# Designing a minibinder against a Paenibacillus methyltransferase

The target is methylated-DNA--protein-cysteine methyltransferase from Paenibacillus.

Target sequence: MNMNINQSPNRNMIYHHTLNLGNREWTLWASNKGLIRVSYPQDGGQLPAAWLKMYAPDYEFLEGARRFEQLGVIELLRRYFDGETVDFNSLALDLWGTPFQQEVWRGLLTIPHGEVATYKELAARIGRPLAVRAVGTANGQNPLPVIVPCHRVIGANGTLTGYRGGLQLKQELLQLEGILNVKAAGHERFAF

Starting binder sequence: QPSSSAIEYLLEKADELKEEFKLDDEQLKALFARYMGDIKDWDLEDLQIFIADVKSILEILKNN

The two are predicted to dock like this:
């Protein structure tokens, strides 16, 4: 299809598709510009109402796998959950967030598969070494888990801290990447 | 650790946000609680970023 021909000039569309990855159901969300969100399995394929009011008050929704096949995300996610090293940086992302949130999320993309960073290291990496707590908050607000690797950020003593999808899932993602010795710790030490 | 200037900054900016966006104390408190934990322990740079983020969100909501 020729992408220079606008086939829906009068509508803002959000595409969505639910698929099984790693024996859980995940929902993918995209605009015409790229991926906007990945819903955790526990969210039941729904977007938060406040997030919709903030970012998509006038959008219409369309279910279908085709957009996501064209984006290439389905194949990459299946390979990732099969345990392969996958680079998601080729995917078109449409990051809906504040300028600072987007700085943090793009910084996450620089943490390679199989590596971790502390919140302090992430803050330094994006050129804001004194903003550790603000970085932690933005990390927890990541709209694209797995693809934007917020699970690769850990506490200063090498412990798991906070993960919107749950600490068990965070540990499973790290183990899939070959990171086996991360302690589960109370996330309230780094309240976001 | 937070300094007296960080606490003064937060209080000043809270008043400015209330005036600019016509918020009452409960609305501002709920907004801060939604995006941060206990921010009174935050240093100045974290607070500056937090206030800029809150303002960006309020501008988005105002334009909806």
């Amino acid at each position: 299809m020729n992408m220079n021909i606008n086939q829906s000039p009068n509508r803002n569309m959000i595409y969505h598709h639910t698929l099984n990855l790693g024996n859980r159901e995940w929902t993918l969300w995209a605009s015409n510009k790229g991926l906007i969100r990945v819903s955790y399995p526990q969210d039941g394929g729904q977007l938060p109402a406040a997030w919709l009011k903030m970012y998509a008050p006038d959008y219409e929704f369309l279910e279908g796998a085709r957009r996501f096949e064209q984006l290439g995300v389905i194949e990459l996610l299946r390979r990732y959950f099969d345990g392969e090293t996958v680079d998601f940086n080729s995917l078109a992302l449409d990051l809906w967030g504040t300028p600072f949130q987007q700085e943090v999320w793009r910084g996450l993309l620089t943490i390679p598969h199989g590596e971790v960073a502390t919140y302090k290291e992430l803050a330094a990496r994006i050129g804001r070494p004194l903003a550790v707590r603000a970085v932690g908050t933005a990390n927890g607000q990541n709209p694209l888990p797995v693809i934007v690797p917020c699970h690769r950020v850990i506490g200063a003593n090498g412990t798991l801290t906070g993960y919107r999808g749950g600490l068990q899932l965070k540990q499973e993602l790290l183990q899939l990447e070959g990171i086996l010795n991360v302690k589960a710790a109370g996330h309230e030490r780094f309240a976001f | 650790q937070p300094s007296s200037s960080a606490i003064e900054y937060l209080l000043e900016k809270a008043d400015e946000l209330k005036e600019e966006f016509k918020l009452d104390d409960e609305q501002l408190k709920a907004l801060f609680a939604r995006y941060m934990g206990d921010i009174k322990d935050w240093d100045l740079e974290d607070l500056q970023i937090f206030i800029a983020d809150v303002k960006s969100i309020l501008e988005i909501l105002k334009n909806n």

Every structure and every effect on binding described here comes from computation, and none has been measured.

## Binder helices 2 and 3 against the target

Step 1 applies Arg34→Lys + Glu45→Lys to the starting binder, and predicted affinity falls. Beforehand, Arg34 in binder helix 2 only grazes target Ala50 and Met54, while Glu45 in helix 3 rests on the target loop residues Leu130 and Ala131. The variant cannot be placed on the target with confidence, so its contacts offer no explanation. The charge reversal at 45 is the bigger chemical change, but either replacement could be responsible. The starting binder remains the working design.

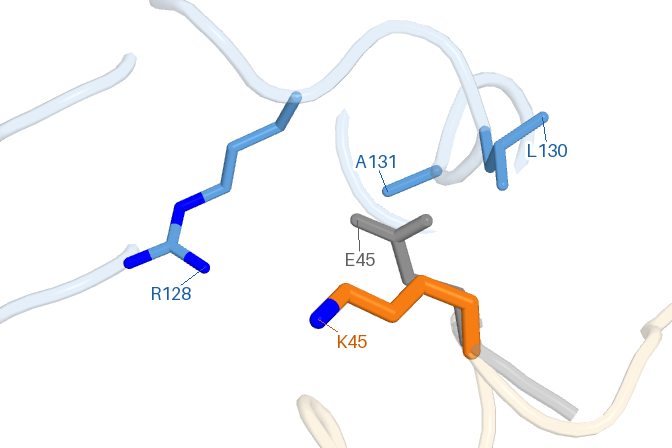
Binder Glu45→Lys near target Arg128, Leu130 and Ala131, with the old side chain in gray, the new one in orange and target residues in blue. Dashes in these pictures mark polar contacts in a single prediction; some don't hold up in repeat predictions, and the text doesn't count them.

Step 2, Gln27→Glu + Tyr35→Ala + Gly37→Pro, ranks about level and is not kept. Binder positions 27, in helix 2, and 37, in the following loop, have no lasting target contact in either form. Tyr35 brushes target Met54, Thr137 and Gln141, whereas alanine brushes only target Phe192. The tyrosine ring appears to contribute little here.

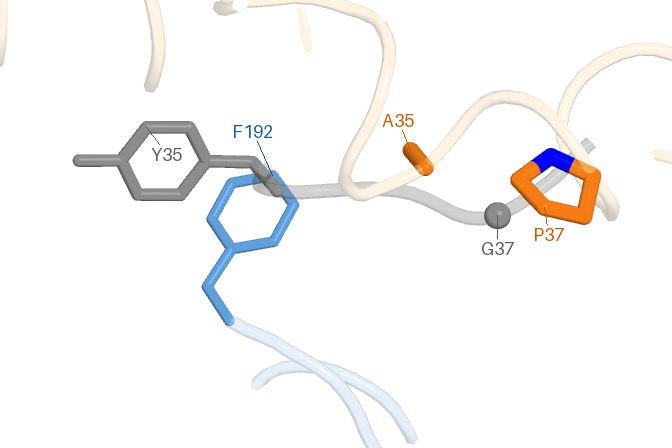
Binder Tyr35→Ala + Gly37→Pro with target Phe192, the old binder superposed on the new pose.

In step 3, Arg34→Phe + Ser56→Phe, predicted affinity rises sharply. Binder Phe34 lies against target Ala50 and Met54, which the arginine hardly reaches. In helix 3, Phe56 keeps the serine's contact with target Thr98 and extends to Pro99. Aromatic rings suit methionine and proline surfaces, so burial of more nonpolar area is a likely cause, although the share of each ring is unknown. Both enter the working design.

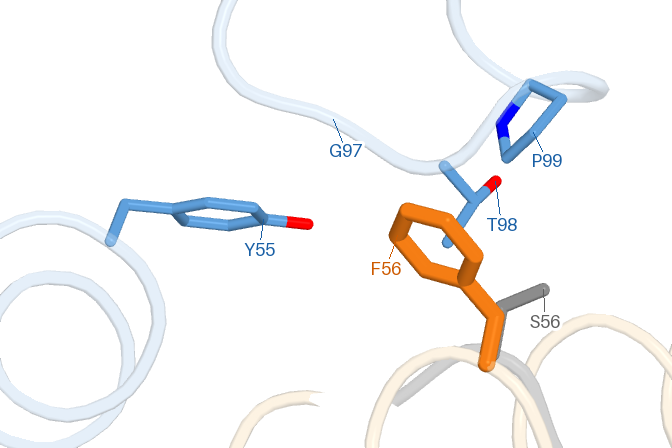
Binder Ser56→Phe beside target Tyr55, Gly97, Thr98 and Pro99.

## Helix 3 along target Ala134, Phe100 and Met54

Step 4 makes Asp46→His + Ile49→Val, which ranks far lower and is discarded. In the working design, binder Asp46 hydrogen-bonds to the backbone of target Arg133 and Ala134, and Ile49 sits against target Phe100 and Ala134. Arg133 and Ala134 lie in the first turn of a target helix, where exposed amide groups welcome a carboxylate. Histidine removes that negative charge and valine shortens the neighboring hydrophobic side chain. Either could hurt, but the variant yields no reliable bound structure to inspect.

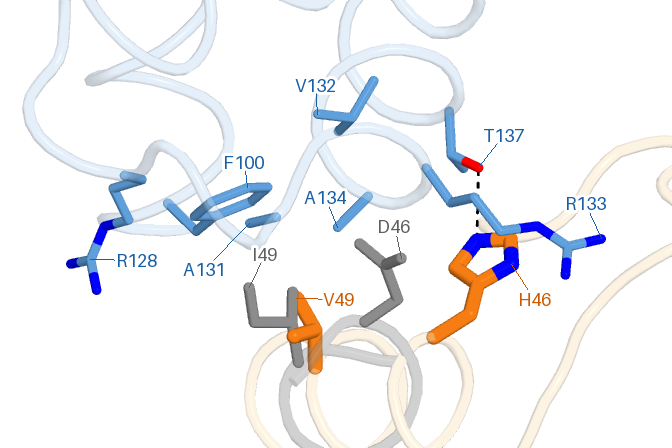
Binder Asp46→His + Ile49→Val with target Phe100, Arg128, Ala131 through Ala134, and Thr137.

With Asp43→Ile + Asp53→Glu in step 5, predicted affinity is essentially unchanged. In the binder loop before helix 3, Ile43 settles on target Leu130, which the aspartate only skims. Binder Glu53 preserves the hydrogen bond and packing with target Thr98 and also reaches Phe100. The added contacts bring no net benefit, though position 53 seems to accept either acid. Neither replacement is retained.

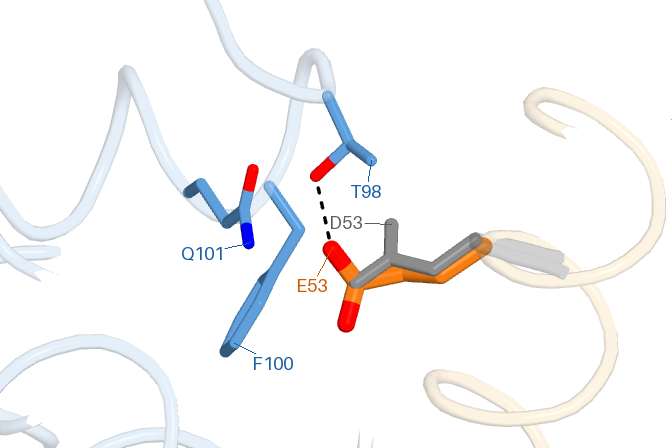
Binder Asp53→Glu next to target Thr98, Phe100 and Gln101.

Step 6, Ile49→Val + Ile57→Asn, is computed to be strongly unfavorable, and the working design stands. Binder Val49 still meets target Phe100 and Ala134. Ile57 lies against target Met54 and Thr98; asparagine keeps Met54, loses Thr98 and hydrogen-bonds to target Tyr55. Further along, binder Ile60 leaves target Tyr55, and Asn64 loses its bond to the backbone of target Lys53. A polar amide may be costly in this largely nonpolar patch despite its new bond. However, Val49 also appears in the large fall of step 4, so it remains a suspect.

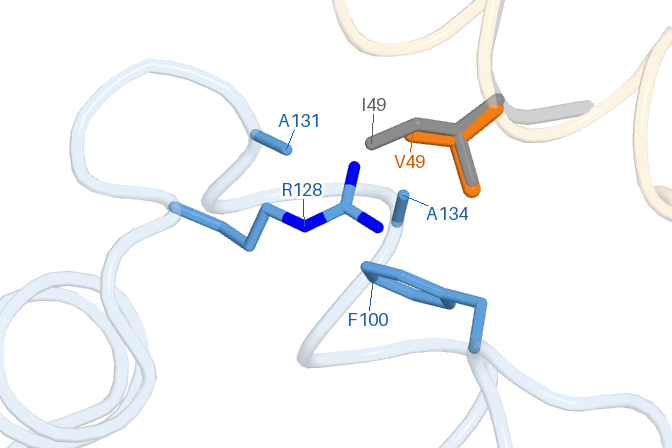
Binder Ile49→Val among target Phe100, Arg128, Ala131 and Ala134.

Step 7 introduces Asp43→Met + Leu61→Asp, and the design ranks lower. Binder Met43 touches target Leu130 as faintly as the aspartate does. Near the end of helix 3, Leu61 leans on target Lys53 and Met54, but Asp61 holds no steady contact, even with that lysine. Binder Ile60 parts from target Tyr55, and Asn64 from target Lys53 and Pro57. Loosening at this end probably outweighs a new salt bridge between binder Asp41 and target Arg133. The pair is dropped.

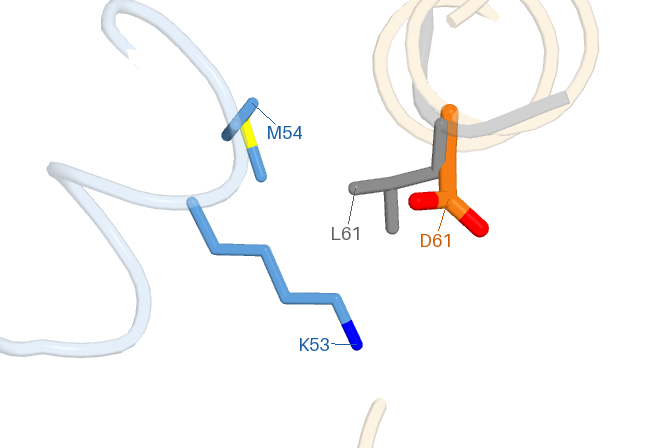
Binder Leu61→Asp opposite target Lys53 and Met54.

For step 8, Tyr35→Phe + Leu61→Phe, predicted affinity falls and nothing is carried forward. Without its hydroxyl, the binder ring at 35 trades faint contacts with target Gln101, Thr137 and Gln141 for packing against Thr98. Binder Phe61 retains target Met54 but not Lys53. Binder Ile60 again loses target Tyr55, and Asn64 loses its bonds to the target backbone at Lys53 and Met54. Leucine's shape may fit here better than a rigid ring, although the replacement at 35 could also contribute.

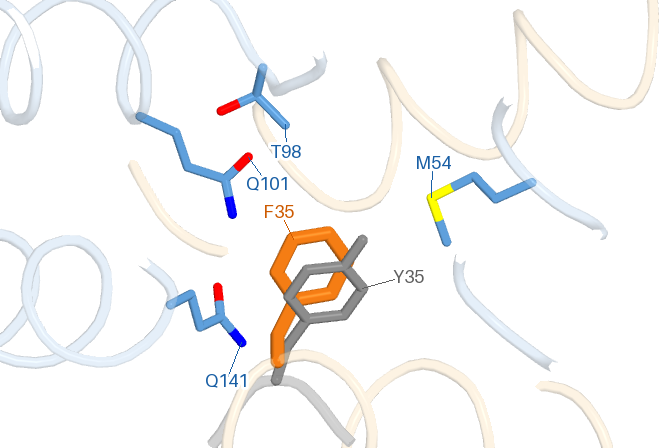
Binder Tyr35→Phe with target Met54, Thr98, Gln101 and Gln141.

## The binder's central loop and its flanks

Step 9 tries Asp43→Glu + Glu45→Gly, which is computed to be about neutral. Binder position 43 gives up its slight touch on target Leu130. Glu45 rests on that same leucine, while glycine merely comes near it and target Ala131. These contacts appear dispensable, and the working design stays as it is.

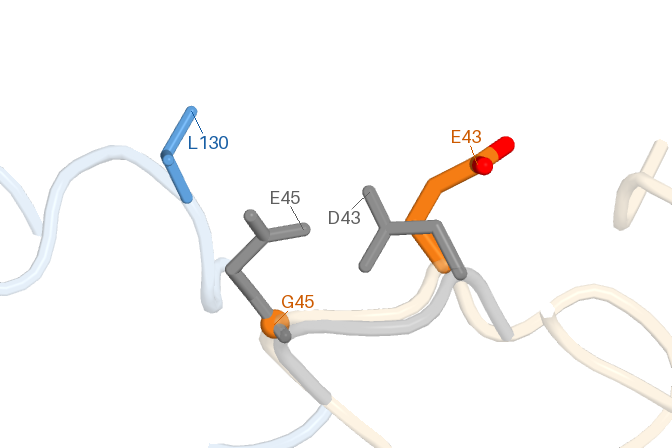
Binder Asp43→Glu + Glu45→Gly around target Leu130.

Step 10 combines Leu31→Val + Asp43→Asn + Asp46→Glu, and predicted affinity rises. Binder position 31, in helix 2, has no stable target contact before or after. Asn43 turns a marginal touch into a hydrogen bond with the backbone of target Leu130. Binder Glu46 keeps the aspartate's bonds to the target backbone at Arg133 and Ala134 and adds Val132, suggesting that its extra methylene lets it cap the helix more fully. Elsewhere, binder Phe34 gains target Trp51, while Glu45 loses target Leu130 and Ile49 loses target Ala134. The gain belongs to the set, and all three replacements are kept.

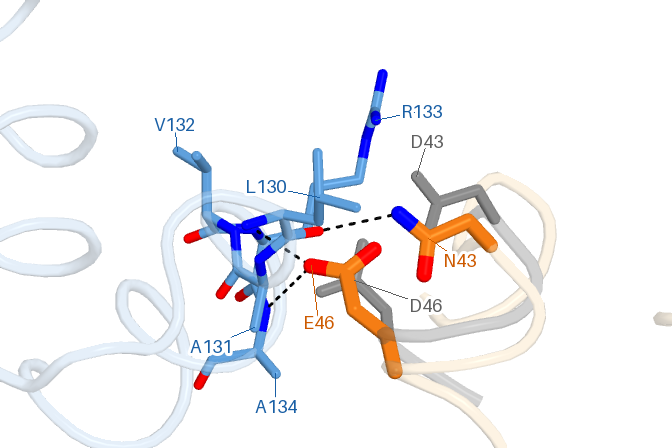
Binder Asp43→Asn + Asp46→Glu against target Leu130 through Ala134.

Step 11, Gln1→Gly + Tyr35→Val, ranks higher and becomes the working design. Neither residue at the binder's N-terminus engages the target. Tyr35 is only loosely near target Phe100, Gln101 and Gln141, whereas Val35 bonds to Gln141 through its own backbone. Binder Phe34 adds target Tyr55, and Met36 comes onto target Phe100 and Thr137, although Asn64 loses its bond to target Lys53 and its packing against Pro57. Plausibly, removing the bulky ring lets the end of helix 2 sit closer to the target.

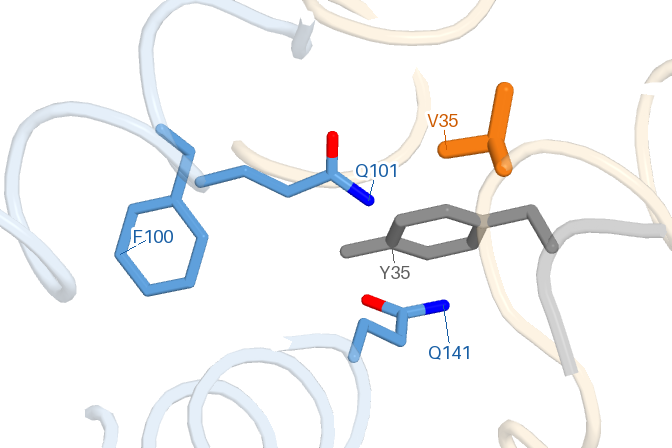
Binder Tyr35→Val near target Phe100, Gln101 and Gln141.

In step 12, Met36→Ala + Asn64→Gln is computed to be favorable, and both replacements are adopted. At the binder's C-terminus, Asn64 has only glancing contact with target Lys53, Met54 and Pro57, while the longer glutamine hydrogen-bonds to the Met54 backbone. Binder Ile57 also picks up target Tyr55. In the loop, Ala36 surrenders the methionine's packing against target Phe100 and Thr137 and just grazes Thr137 and Gln141. The contacts do not show why that loss is tolerated.

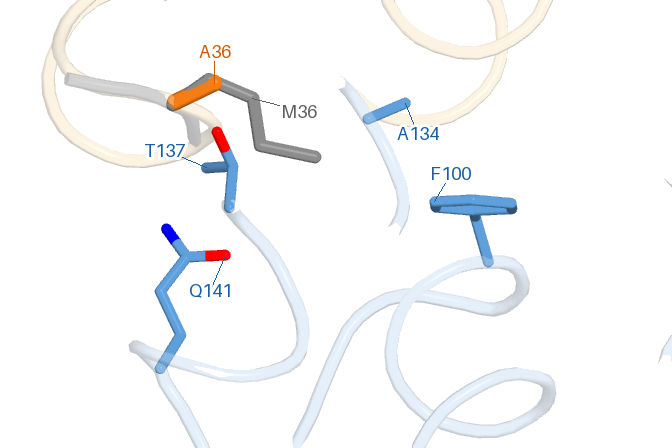
Binder Met36→Ala with target Phe100, Ala134, Thr137 and Gln141.

## The binder's C-terminal end and helices 1 and 2

Step 13 brings Phe56→Leu + Gln64→Lys, and predicted affinity falls. Binder Leu56 touches target Pro99 but no longer Thr98. Lys64 maintains the bond to the backbone of target Met54 and adds contact with Pro57. Meanwhile, binder Asp53 loses both its packing against target Phe100 and its bond to that residue's backbone, and Ile57 leaves target Tyr55. The broad ring at 56 may help seat its neighbors in helix 3, though the lysine cannot be cleared. Both replacements are set aside.

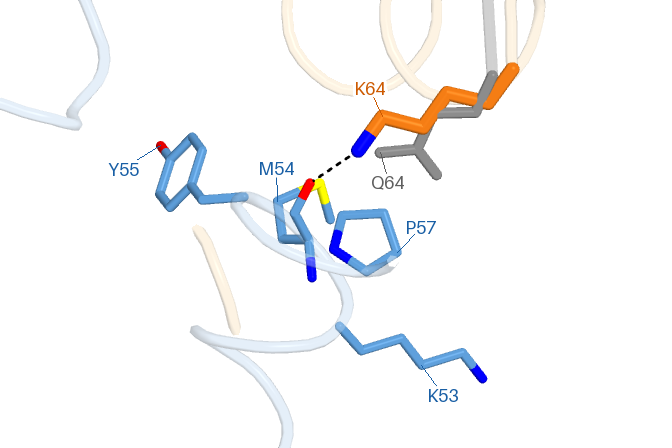
Binder Gln64→Lys beside target Lys53, Met54, Tyr55 and Pro57.

Step 14, Leu11→Lys + Lys29→Leu + Phe32→Met, leaves the ranking much the same and is not adopted. Binder position 11 lies in helix 1, and 29 and 32 in helix 2. None holds a contact with the target in either form, which fits the lack of an effect despite substantial changes in chemistry.

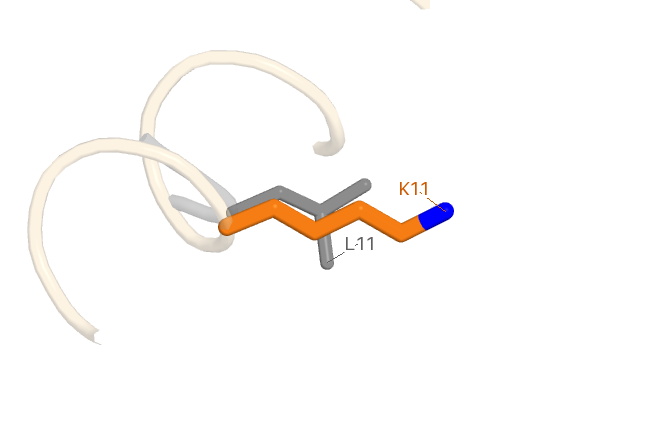
Binder Leu11→Lys, with no target residue near enough to be drawn.

## Polar contacts with the target backbone

In step 15, Lys40→Gln + Glu46→Asp + Phe56→Ala ranks lower, so the working design is unchanged. Binder loop position 40 loses a faint touch on target Arg133. Asp46 still bonds to the target backbone at Arg133 and Ala134 but misses Val132, and binder Ala56 keeps target Thr98 without reaching Pro99. Binder Glu45 regains target Leu130, and Ile49 shifts from target Arg128 to Ala134. As in step 13, binder Asp53 loses its bond to target Phe100 and Ile57 loses target Tyr55. The shorter acid and the missing ring are both reasonable explanations.

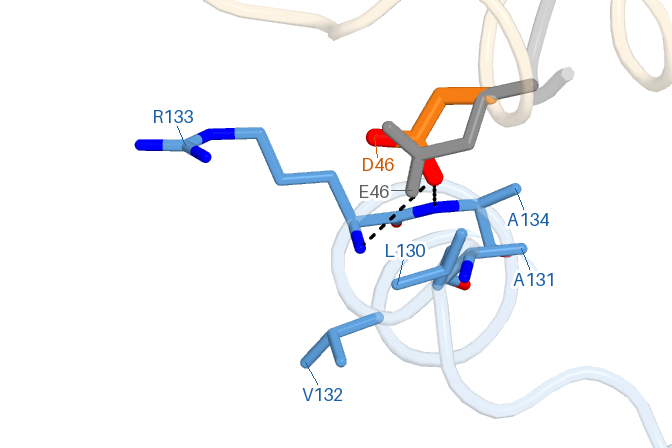
Binder Glu46→Asp facing target Leu130 through Ala134.

Step 16 makes Asp41→Gln + Glu46→Val, and predicted affinity falls steeply. Binder loop position 41 stays against target Arg133. Val46 touches target Ala131 and Ala134, but its hydrocarbon side chain cannot accept the backbone hydrogen bonds that glutamate does. Binder Trp42 also comes off target Arg133 and Ala134, and Val35 loses its bond to target Gln141. New contacts from binder Ile39 to target Thr137, and from Glu45 to target Leu130, do not compensate. Loss of the helix cap is the likeliest cause, and the pair is rejected.

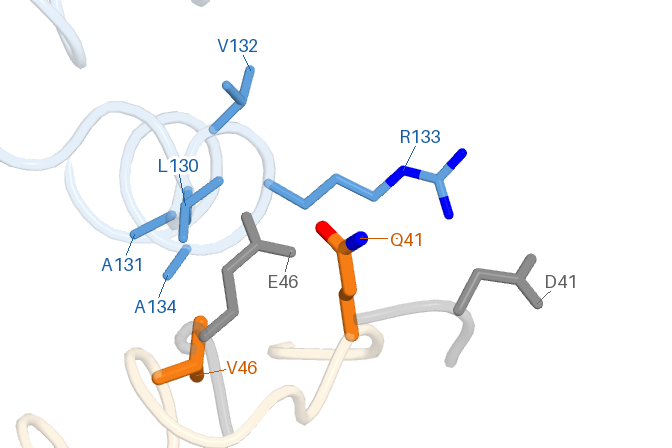
Binder Asp41→Gln + Glu46→Val with target Leu130 through Ala134.

With Glu8→Lys + Gln64→Asn in step 17, predicted affinity holds about steady, and neither is kept. Binder position 8, in helix 1, makes no lasting contact with either charge. Asn64 gives up the glutamine's bond to the backbone of target Met54 and only brushes Met54 and Pro57. That terminal bond therefore seems to matter little, a reason not to credit it with the gain in step 12.

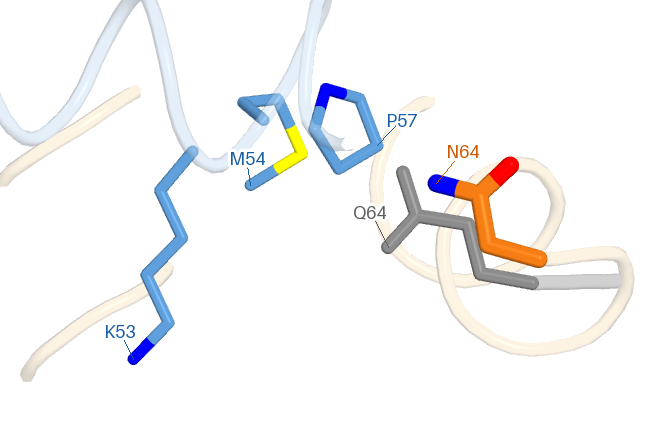
Binder Gln64→Asn near target Lys53, Met54 and Pro57.

Step 18, Glu46→Trp + Asp53→Gln, is computed to be highly unfavorable and is discarded. The binder adopts a different pose. Its Trp46 lies on target Thr137 and Gln141, away from the backbone of Val132, Arg133 and Ala134 that glutamate engages. Binder Gln53 bonds to and rests on target Gln101, in place of the aspartate's bonds and packing with Thr98 and Phe100. Removing both carboxylates while adding a bulky indole probably takes away the polar anchors that align helix 3.

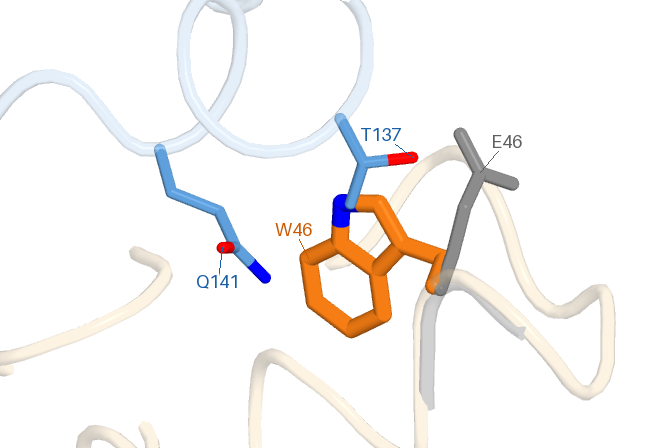
Binder Glu46→Trp with target Thr137 and Gln141, the old binder superposed on the new pose.

## The whole interface

The best design overall is the one from step 12. It ranks far higher than the starting binder, and its interface is predicted with confidence. It carries Gln1→Gly + Leu31→Val + Arg34→Phe + Tyr35→Val + Met36→Ala + Asp43→Asn + Asp46→Glu + Ser56→Phe + Asn64→Gln.

Final binder sequence: GPSSSAIEYLLEKADELKEEFKLDDEQLKAVFAFVAGDIKDWNLEELQIFIADVKFILEILKNQ

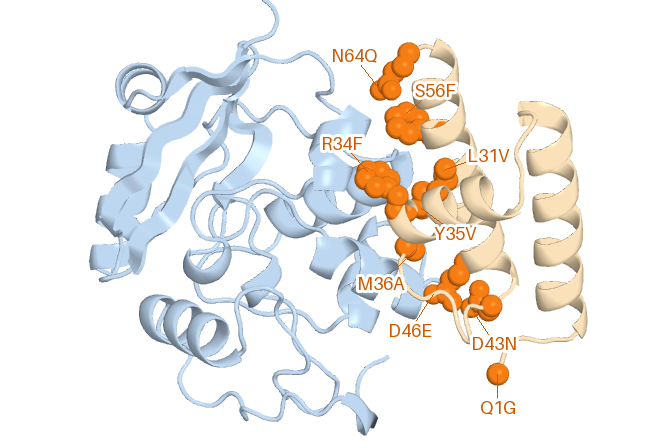
The final complex, with the target in pale blue, the binder in pale orange and side chains that differ from the start as orange spheres.

The predictions favor a binder that combines acidic anchors with nonpolar packing, although replacements made in groups leave each position's role an inference. At binder position 46 they favor a carboxylate facing the backbone of target Val132, Arg133 and Ala134, with glutamate reaching more of it than aspartate. Binder Trp42 and Asn43 flank this site, the first lying against the target helix and the second bonding to the backbone of target Leu130. At binder position 53, either acid can bond to target Thr98.

For packing, the predictions favor phenylalanine at binder position 34, against target Ala50, Trp51, Met54 and Tyr55, and at 56, over target Thr98 and Pro99. Aliphatic binder side chains complete the surface: Ile49 on target Phe100 and Arg128, and Ile57 and Leu61 on target Met54. Smaller residues at binder positions 35 and 36 accompany higher predicted affinity, while the tested sites in helix 1 and the terminal hydrogen bond seem to matter little.

The predictions disfavor designs that remove the acid at binder position 46, shrink 49 or 56, put polar residues at 57 or 61, or place a ring at 61. A new hydrogen bond or salt bridge elsewhere does not restore predicted affinity when these main contacts are disturbed.